# Reading a nanobody interface, change by change

Our target is a bacterial DUF4367 domain-containing protein.

Target sequence: MNIRCLKGFILCFLTILCGSAQAAPLDPCALLTKQEAETLTGEGITAPELKDSHNPLGQRMCLYTTGTTSRLIQVSVIRTADMTPKVLKHGQSAAKVYQGTKEMLVPMEKVSGIGDDACWGTPGLHILKGETYVLISVGNTNKRENLDLARRIADKVLSRL

Starting nanobody, numbered sequentially like the target: QVQLVESGGGLVQAGGSLRLSCTASGRTFSILIMAWFRQAPGKEREFLATVIYEDDKTYYMDSVKGRFTISRDKGKNTVYLQMDSLKPEDTAVYYCTALANDYGIKPYWGQGTQVTVSS

A model of the two together, with the target as the first chain:
């Protein structure tokens, strides 16, 4: 006597939490270590400093300062996946930002063997690889040794993309 | 965010002159390059002239060299394009562009100003 039927309506819902956490934007400071920057420059490096203005292109930058000469090395990245929805809706991409920048570089020197496309012009080495635009600045672009340094940095950076 | 505003476009007779100006405005930023481009109806956008802010060096498309002069006002983030000996073939929308550091190095484009050269 006394069968309690629990007629639970399983409104088993369907709380599909489609809130996948958005992956963090690419961290350019993870693309070149302090030790690698020290080896490539031959100088001590102040701790690498991440800069993120939260701009709509999702651009982030890592700054490396040499201890002896106070040279400023910058590794800047723009990845299409890191752009805001508004910007993507207007048809922007890393490739379009790269091409728009390259178009303004006069004078410009094409650089072979790096990424899908690369060029040298103010303020450094501009590289497109897939949907990632990398800018490497190490100093004055009228000095050939700065292109050589930027190429070696690019080898490290691109290996991690 | 940097904004570029062009002015000085209009209608001019062949052989005449126009001076375009472009002012960059916004919060904290610095300019690396300013340049002028143009686009005629149904044609690809083309480079005209650039100034590199680091050393004030200027570069020109060959077809406008000697007729067009880029210059800047160091105090105002303003660039100019003096256009002399204008031809009907110079009819286009003229765009100011900049490569600027605004918490990241990015290209910027103005909305353009119409130049019409009548014969």
């Amino acid at each position: 006597m006394n069968i309690r039927c629990l007629k639970g309506f399983i409104l088993c819902f369907l709380t599909i939490l489609c809130g996948s956490a958005q992956a963090a934007p690419l961290d350019p400071c993870a693309l070149l270590t302090k030790q690698e920057a020290e080896t490539l420059t031959g100088e001590g490096i102040t701790a690498p400093e991440l800069k993120d203005s939260h701009n709509p292109l999702g651009q982030r930058m890592c700054l490396y300062t040499t201890g002896t000469t106070s040279r400023l090395i910058q590794v800047s990245v723009i990845r299409t996946a890191d752009m805001t929805p508004k910007v993507l809706k207007h048809g922007q991409s890393a490739a379009k930002v790269y091409q728009g920048t390259k178009e303004m570089l006069v004078p410009m020197e094409k650089v072979s063997g790096i990424g899908d496309d690369a060029c040298w012009g103010t303020p450094g080495l501009h590289i497109l690889k897939g949907e990632t635009y990398v800018l490497i600045s190490v100093g004055n672009t009228n000095k050939r040794e700065n292109l050589d340094l930027a190429r070696r940095i690019a080898d490290k950076v691109l290996s991690r993309l | 965010q940097v904004q570029l505003v062009e002015s000085g476009g209009g209608l001019v007779q062949a052989g005449g002159s126009l001076r375009l100006s472009c002012t960059a405005s916004g919060r904290t930023f610095s300019i690396l390059i300013m340049a002028w481009f143009r686009q005629a109806p149904g044609k690809e956008r083309e480079f005209l002239a650039t100034v590199i802010y680091e050393d004030d060096k200027t570069y020109y498309m060959d077809s406008v060299k000697g007729r067009f002069t880029i210059s800047r006002d160091k105090g105002k983030n303003t660039v100019y394009l003096q256009m002399d000996s204008l031809k009907p073939e110079d009819t286009a929308v003229y765009y100011c562009t900049a490569l600027a550091n605004d918490y990241g190095i990015k290209p910027y484009w103005g909305q353009g100003t119409q130049v019409t050269v009548s014969s």

All the structures and binding effects we discuss are inferred by computation, not observed in experiments.

## 1. D102N

Our first variant, D102N, is predicted to be neutral for binding. In the binder's CDR3, Asp102 only grazes target Ser53, and so does asparagine, which may be why the charge matters little. Binder Asp55 gains a hydrogen bond to target Asn142, without evident benefit. The starting design remains the parent, the one we build on.

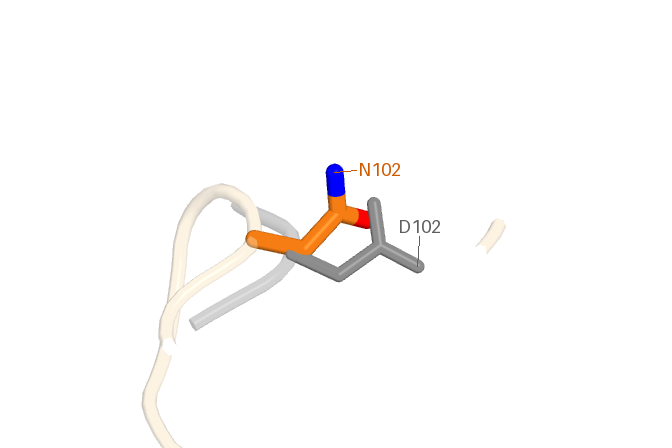
D102N, with no target residue near enough to draw; close-ups show old side chains in gray, new ones in orange and target residues in blue. The close-ups each come from a single predicted structure, whose polar contacts are dashed; some don't hold up in repeat predictions, and the text doesn't count them.

## 2. G104E

With G104E, predicted binding holds steady. CDR3's Gly104 skims target Gln59 and Met61, whereas glutamate rests against Asn55 and Gln59 and hydrogen-bonds to Asn55. Meanwhile binder Thr97 loses target Met104, so gains and losses may cancel. We keep glycine.

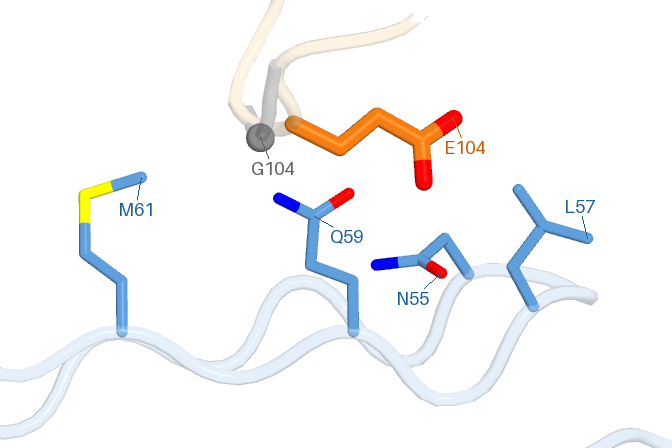
G104E beside target Asn55, Leu57, Gln59 and Met61.

## 3. I52F + L99S + Y103D

I52F + L99S + Y103D appears, in the model, to impair binding severely. In the parent, CDR2's Ile52 lies at the edge of contact, while CDR3's Leu99 and Tyr103 meet target Thr101 and Ser53. The variant cannot be placed reliably. Trading large side chains for small polar ones could remove useful packing, but we cannot single out a change, and all are dropped.

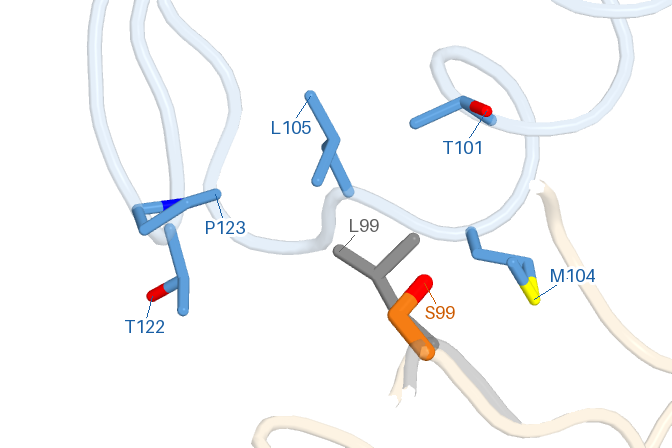
L99S overlaid on the parent's pose, near target Thr101, Met104 and Pro123.

## 4. T97P

The T97P variant is a stronger predicted binder and becomes the parent. At the base of CDR3, threonine and proline both lean on Met104 in a target helix. Binder Phe37 loses that methionine, and the Asp55 hydrogen bond we saw in neutral variants returns, so contacts explain little. Perhaps proline stiffens the loop, or its nonpolar ring suits methionine better.

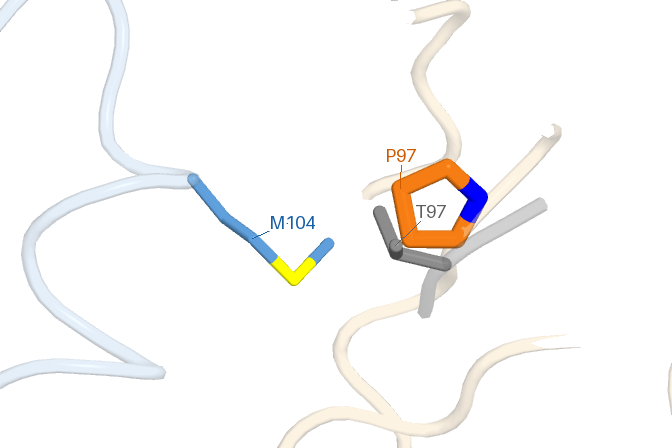
T97P against target Met104.

## 5. A98R + G104H

Against the target, A98R + G104H is predicted to perform far worse than the parent. Both small CDR3 residues had only glancing contacts, Ala98 with target Met104 and Gly104 with Asn55 and Gln59. The variant yields no trustworthy pose. Crowding is plausible, although position 104 accepted glutamate earlier, so simply adding a side chain there need not hurt. We discard the pair.

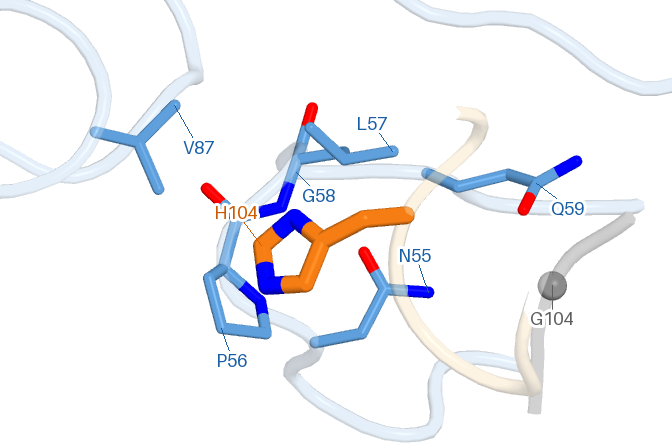
G104H overlaid on the parent's pose, near target Asn55, Leu57 and Gln59.

## 6. N101M + D102N + I105P

Next is N101M + D102N + I105P, all in CDR3, and the computed verdict is stabilizing for binding. Asn101 had no lasting contact, but methionine reaches target Pro123 and Leu135. Pro105 keeps isoleucine's backbone hydrogen bond to target Gln59 and its contact with Leu135, and adds Pro123. Asn102 reaches the target only faintly.

Better coverage of this hydrophobic patch is a reasonable explanation, especially since D102N alone was neutral earlier. We cannot divide the credit, though, and all three go forward.

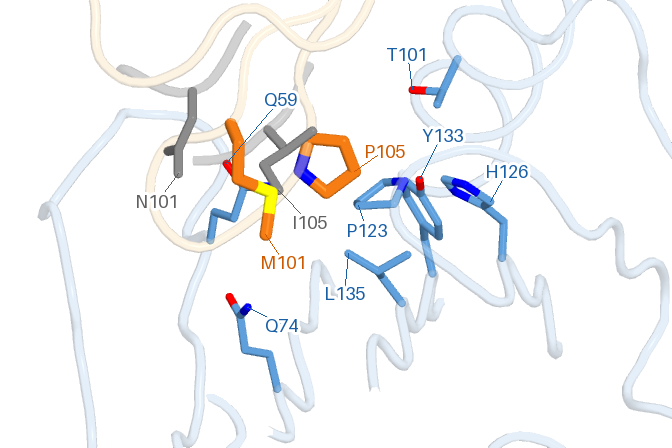
I105P and N101M near target Gln59, Pro123, Tyr133 and Leu135.

## 7. Y53L + K106A

With Y53L + K106A, predicted binding improves, giving us a new parent. Position 53 in CDR2 has no steady target contact either way. In CDR3, Lys106 lay against target Leu57, which alanine merely brushes. Nearby, binder Asn102 gains a hydrogen bond to target Ser53, and Gly104 a backbone one to Gln59, though some packing is lost elsewhere. Trimming lysine may let the loop settle, but neither change is tested alone.

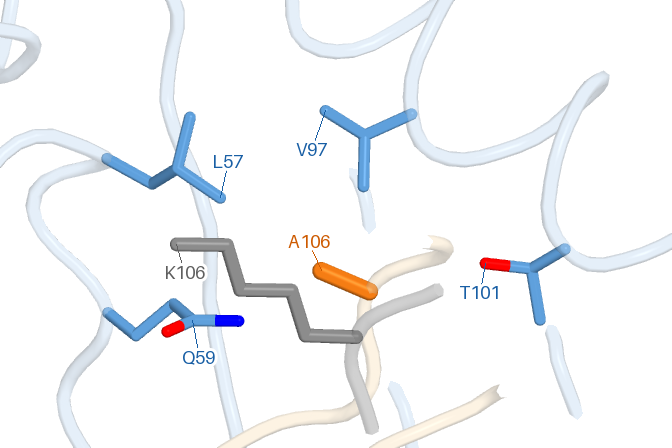
K106A near target Leu57, Gln59, Val97 and Thr101.

## 8. P105E

P105E appears to weaken modelled binding sharply. Binder Pro105 sits against target Tyr133 and Leu135 while its backbone hydrogen-bonds to Gln59. Glutamate loses that bond and hardly reaches these residues, and binder Asn102 lets go of target Ser53. A charge probably fits poorly on this hydrophobic strand surface, where proline and isoleucine both nestled. Proline stays.

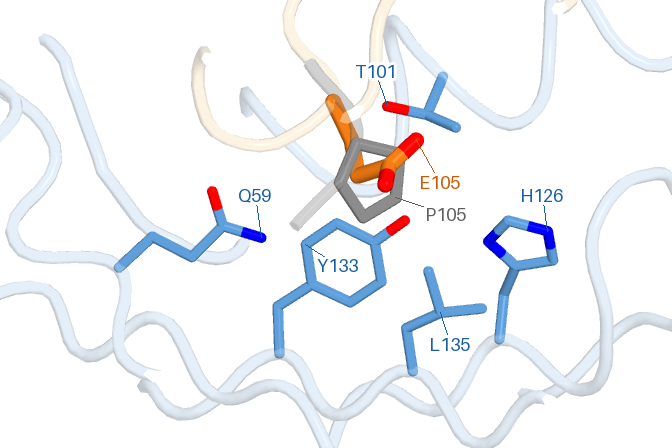
P105E near target Gln59, Tyr133 and Leu135.

## 9. Y59F

The Y59F variant is predicted to bind as well as the parent. Either CDR2 ring lies against Val106 and Pro107 in a target loop, suggesting that the hydroxyl contributes little. With nothing gained, we retain tyrosine.

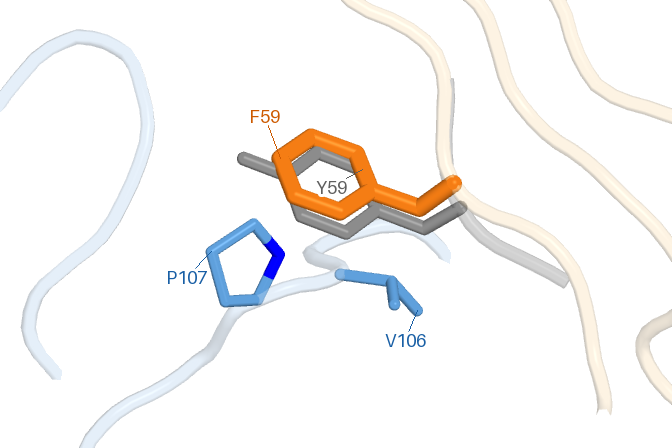
Y59F against target Val106 and Pro107.

## 10. M101Y

Against the target, M101Y performs on a par with the parent in the predictions. This CDR3 position exchanges methionine's contact with target Leu135 for tyrosine's contact with Pro123 and a hydrogen bond to Gln74. Binder Pro105 also loses target Tyr133. It looks like an even trade, and methionine stays.

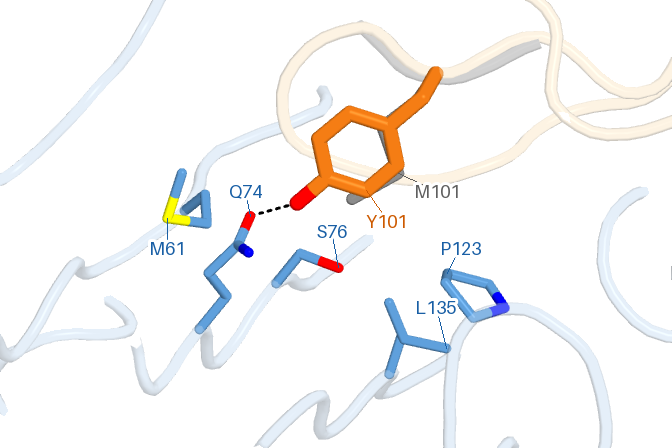
M101Y near target Gln74, Pro123 and Leu135.

## 11. Y108W

For Y108W, the computed verdict is neutral for binding. At this end of CDR3, both rings just skirt target Leu57, so the larger one seems to find nothing more to hold. The parent stands.

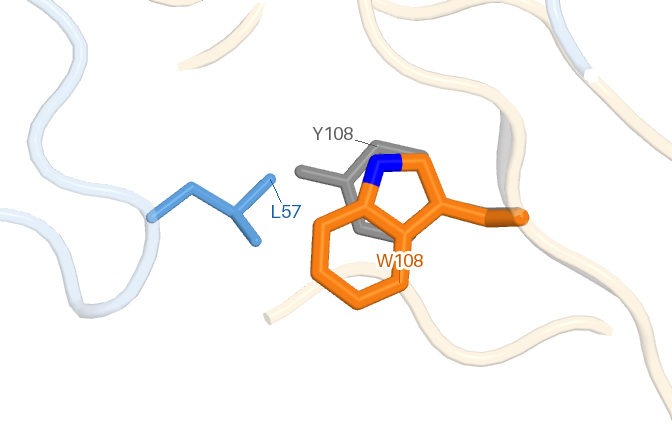
Y108W beside target Leu57.

## 12. Y103M

With Y103M, predicted binding is essentially unchanged. By now CDR3's Tyr103 touches target Lys51, Asp52, Ser53, Arg60 and Met61, with a backbone hydrogen bond to Ser76. Methionine preserves all this and adds Gln59, while binder Pro105 loses target Tyr133. A long side chain apparently serves without being aromatic. We keep tyrosine.

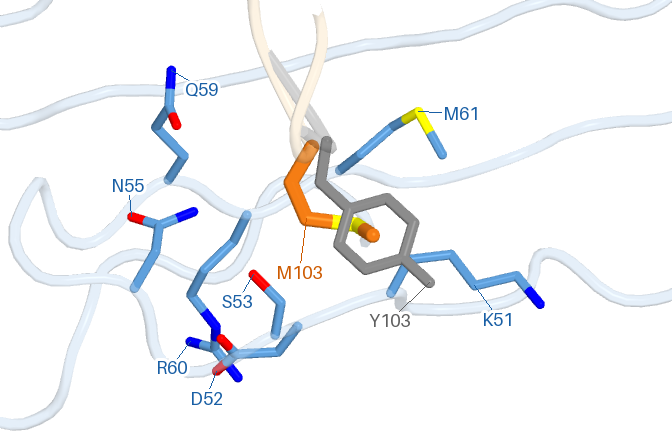
Y103M among target Lys51, Asp52, Ser53, Arg60 and Met61.

## 13. T50F

T50F appears, by computation, to damage binding badly, and we leave it behind. CDR2's Thr50 fits against target Val106, but with phenylalanine the model finds no convincing arrangement. Valine welcomes nonpolar neighbours, so the likely trouble is too little room for the ring.

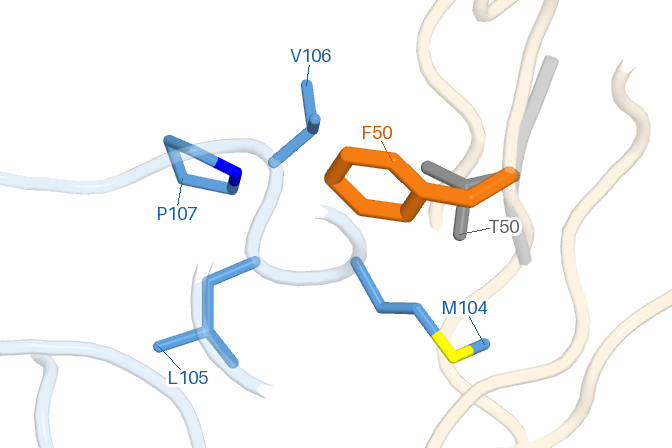
T50F overlaid on the parent's pose, near target Met104, Leu105, Val106 and Pro107.

## 14. L32F

The L32F variant is a much weaker predicted binder and is dropped. In CDR1, both leucine and phenylalanine contact target Thr122 and Pro123. Neighbouring binder Ile33 loses Thr122, but other contacts form elsewhere. The ring may disturb the local fit, though the contacts do not explain so large a loss.

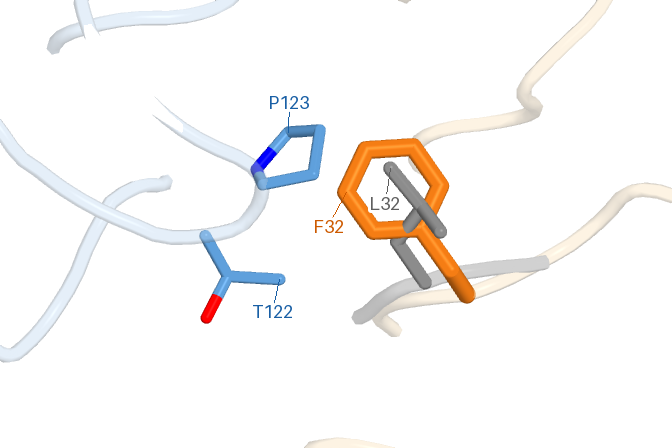
L32F against target Thr122 and Pro123.

## 15. Y59L + P105L + A106I

Y59L + P105L + A106I is expected to perform far worse than the parent, which we keep. It removes the CDR2 ring from target Val106 and Pro107, replaces the CDR3 proline at Tyr133 and Leu135, and enlarges the lightly engaged alanine beside it. No dependable pose emerges. These side chains are all hydrophobic, so shape may be at issue, but we cannot tell where.

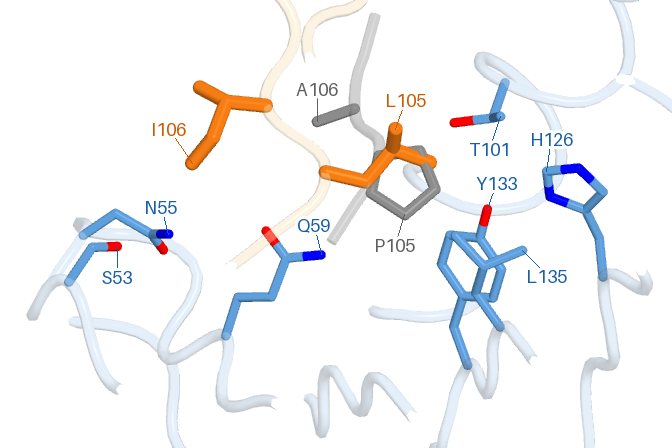
P105L and A106I overlaid on the parent's pose, near target Gln59, Tyr133 and Leu135.

## 16. Y59P + P97A + N102L

Y59P + P97A + N102L is predicted to be strongly destabilizing for binding. In CDR2, Pro59 keeps target Val106 but loses Pro107. In CDR3, Ala97 still meets target Met104, while Leu102 gives up asparagine's hydrogen bonds to Ser53 and Asn55. Binder Tyr103 also loses its backbone bond to target Ser76. Any of these changes could contribute, and none is kept.

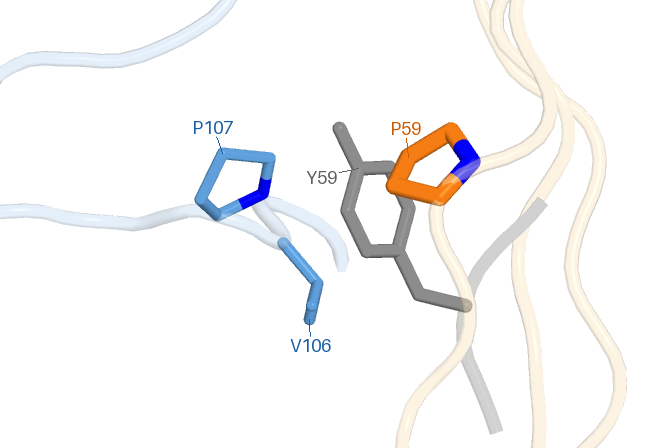
Y59P beside target Val106 and Pro107.

## What this target wants

Our best design is variant 7, carrying Y53L + T97P + N101M + D102N + I105P + K106A. It is predicted to bind far better than the starting nanobody, with a confidently modelled interface.

Final sequence: QVQLVESGGGLVQAGGSLRLSCTASGRTFSILIMAWFRQAPGKEREFLATVILEDDKTYYMDSVKGRFTISRDKGKNTVYLQMDSLKPEDTAVYYCPALAMNYGPAPYWGQGTQVTVSS

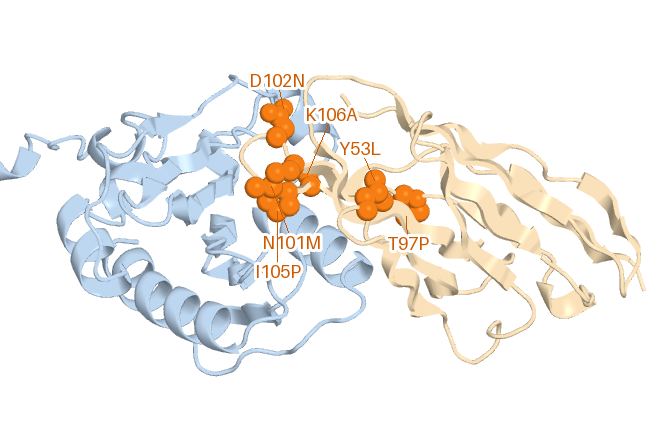
The final complex, with the target pale blue, the binder pale orange and changed side chains as orange spheres.

The predictions favor a CDR3 that combines nonpolar packing with hydrogen bonds. Binder Pro97 and Leu99 cover target Met104, and Met101 and Pro105 cover Leu135. Asn102 bonds to target Ser53 and Asn55, while the backbone from 103 to 105 engages Ser76 and Gln59. Methionine and tyrosine serve about equally at binder positions 101 and 103, and the best design has a small alanine at 106.

Outside that loop, the model supports keeping binder Leu32 and Ile33 at target Thr122, and compact Thr50 and a tyrosine or phenylalanine at 59 against Val106. In the framework, Phe47 also meets Val106, and Phe37 and a salt bridge from Arg45 engage target Glu103, though we never vary these.

The predictions disfavor glutamate at binder position 105 and phenylalanine at 32 or 50. They give us little reason to add bulk or contacts for their own sake: this target seems to want side chains that fit the available space and leave CDR3's hydrogen bonds intact.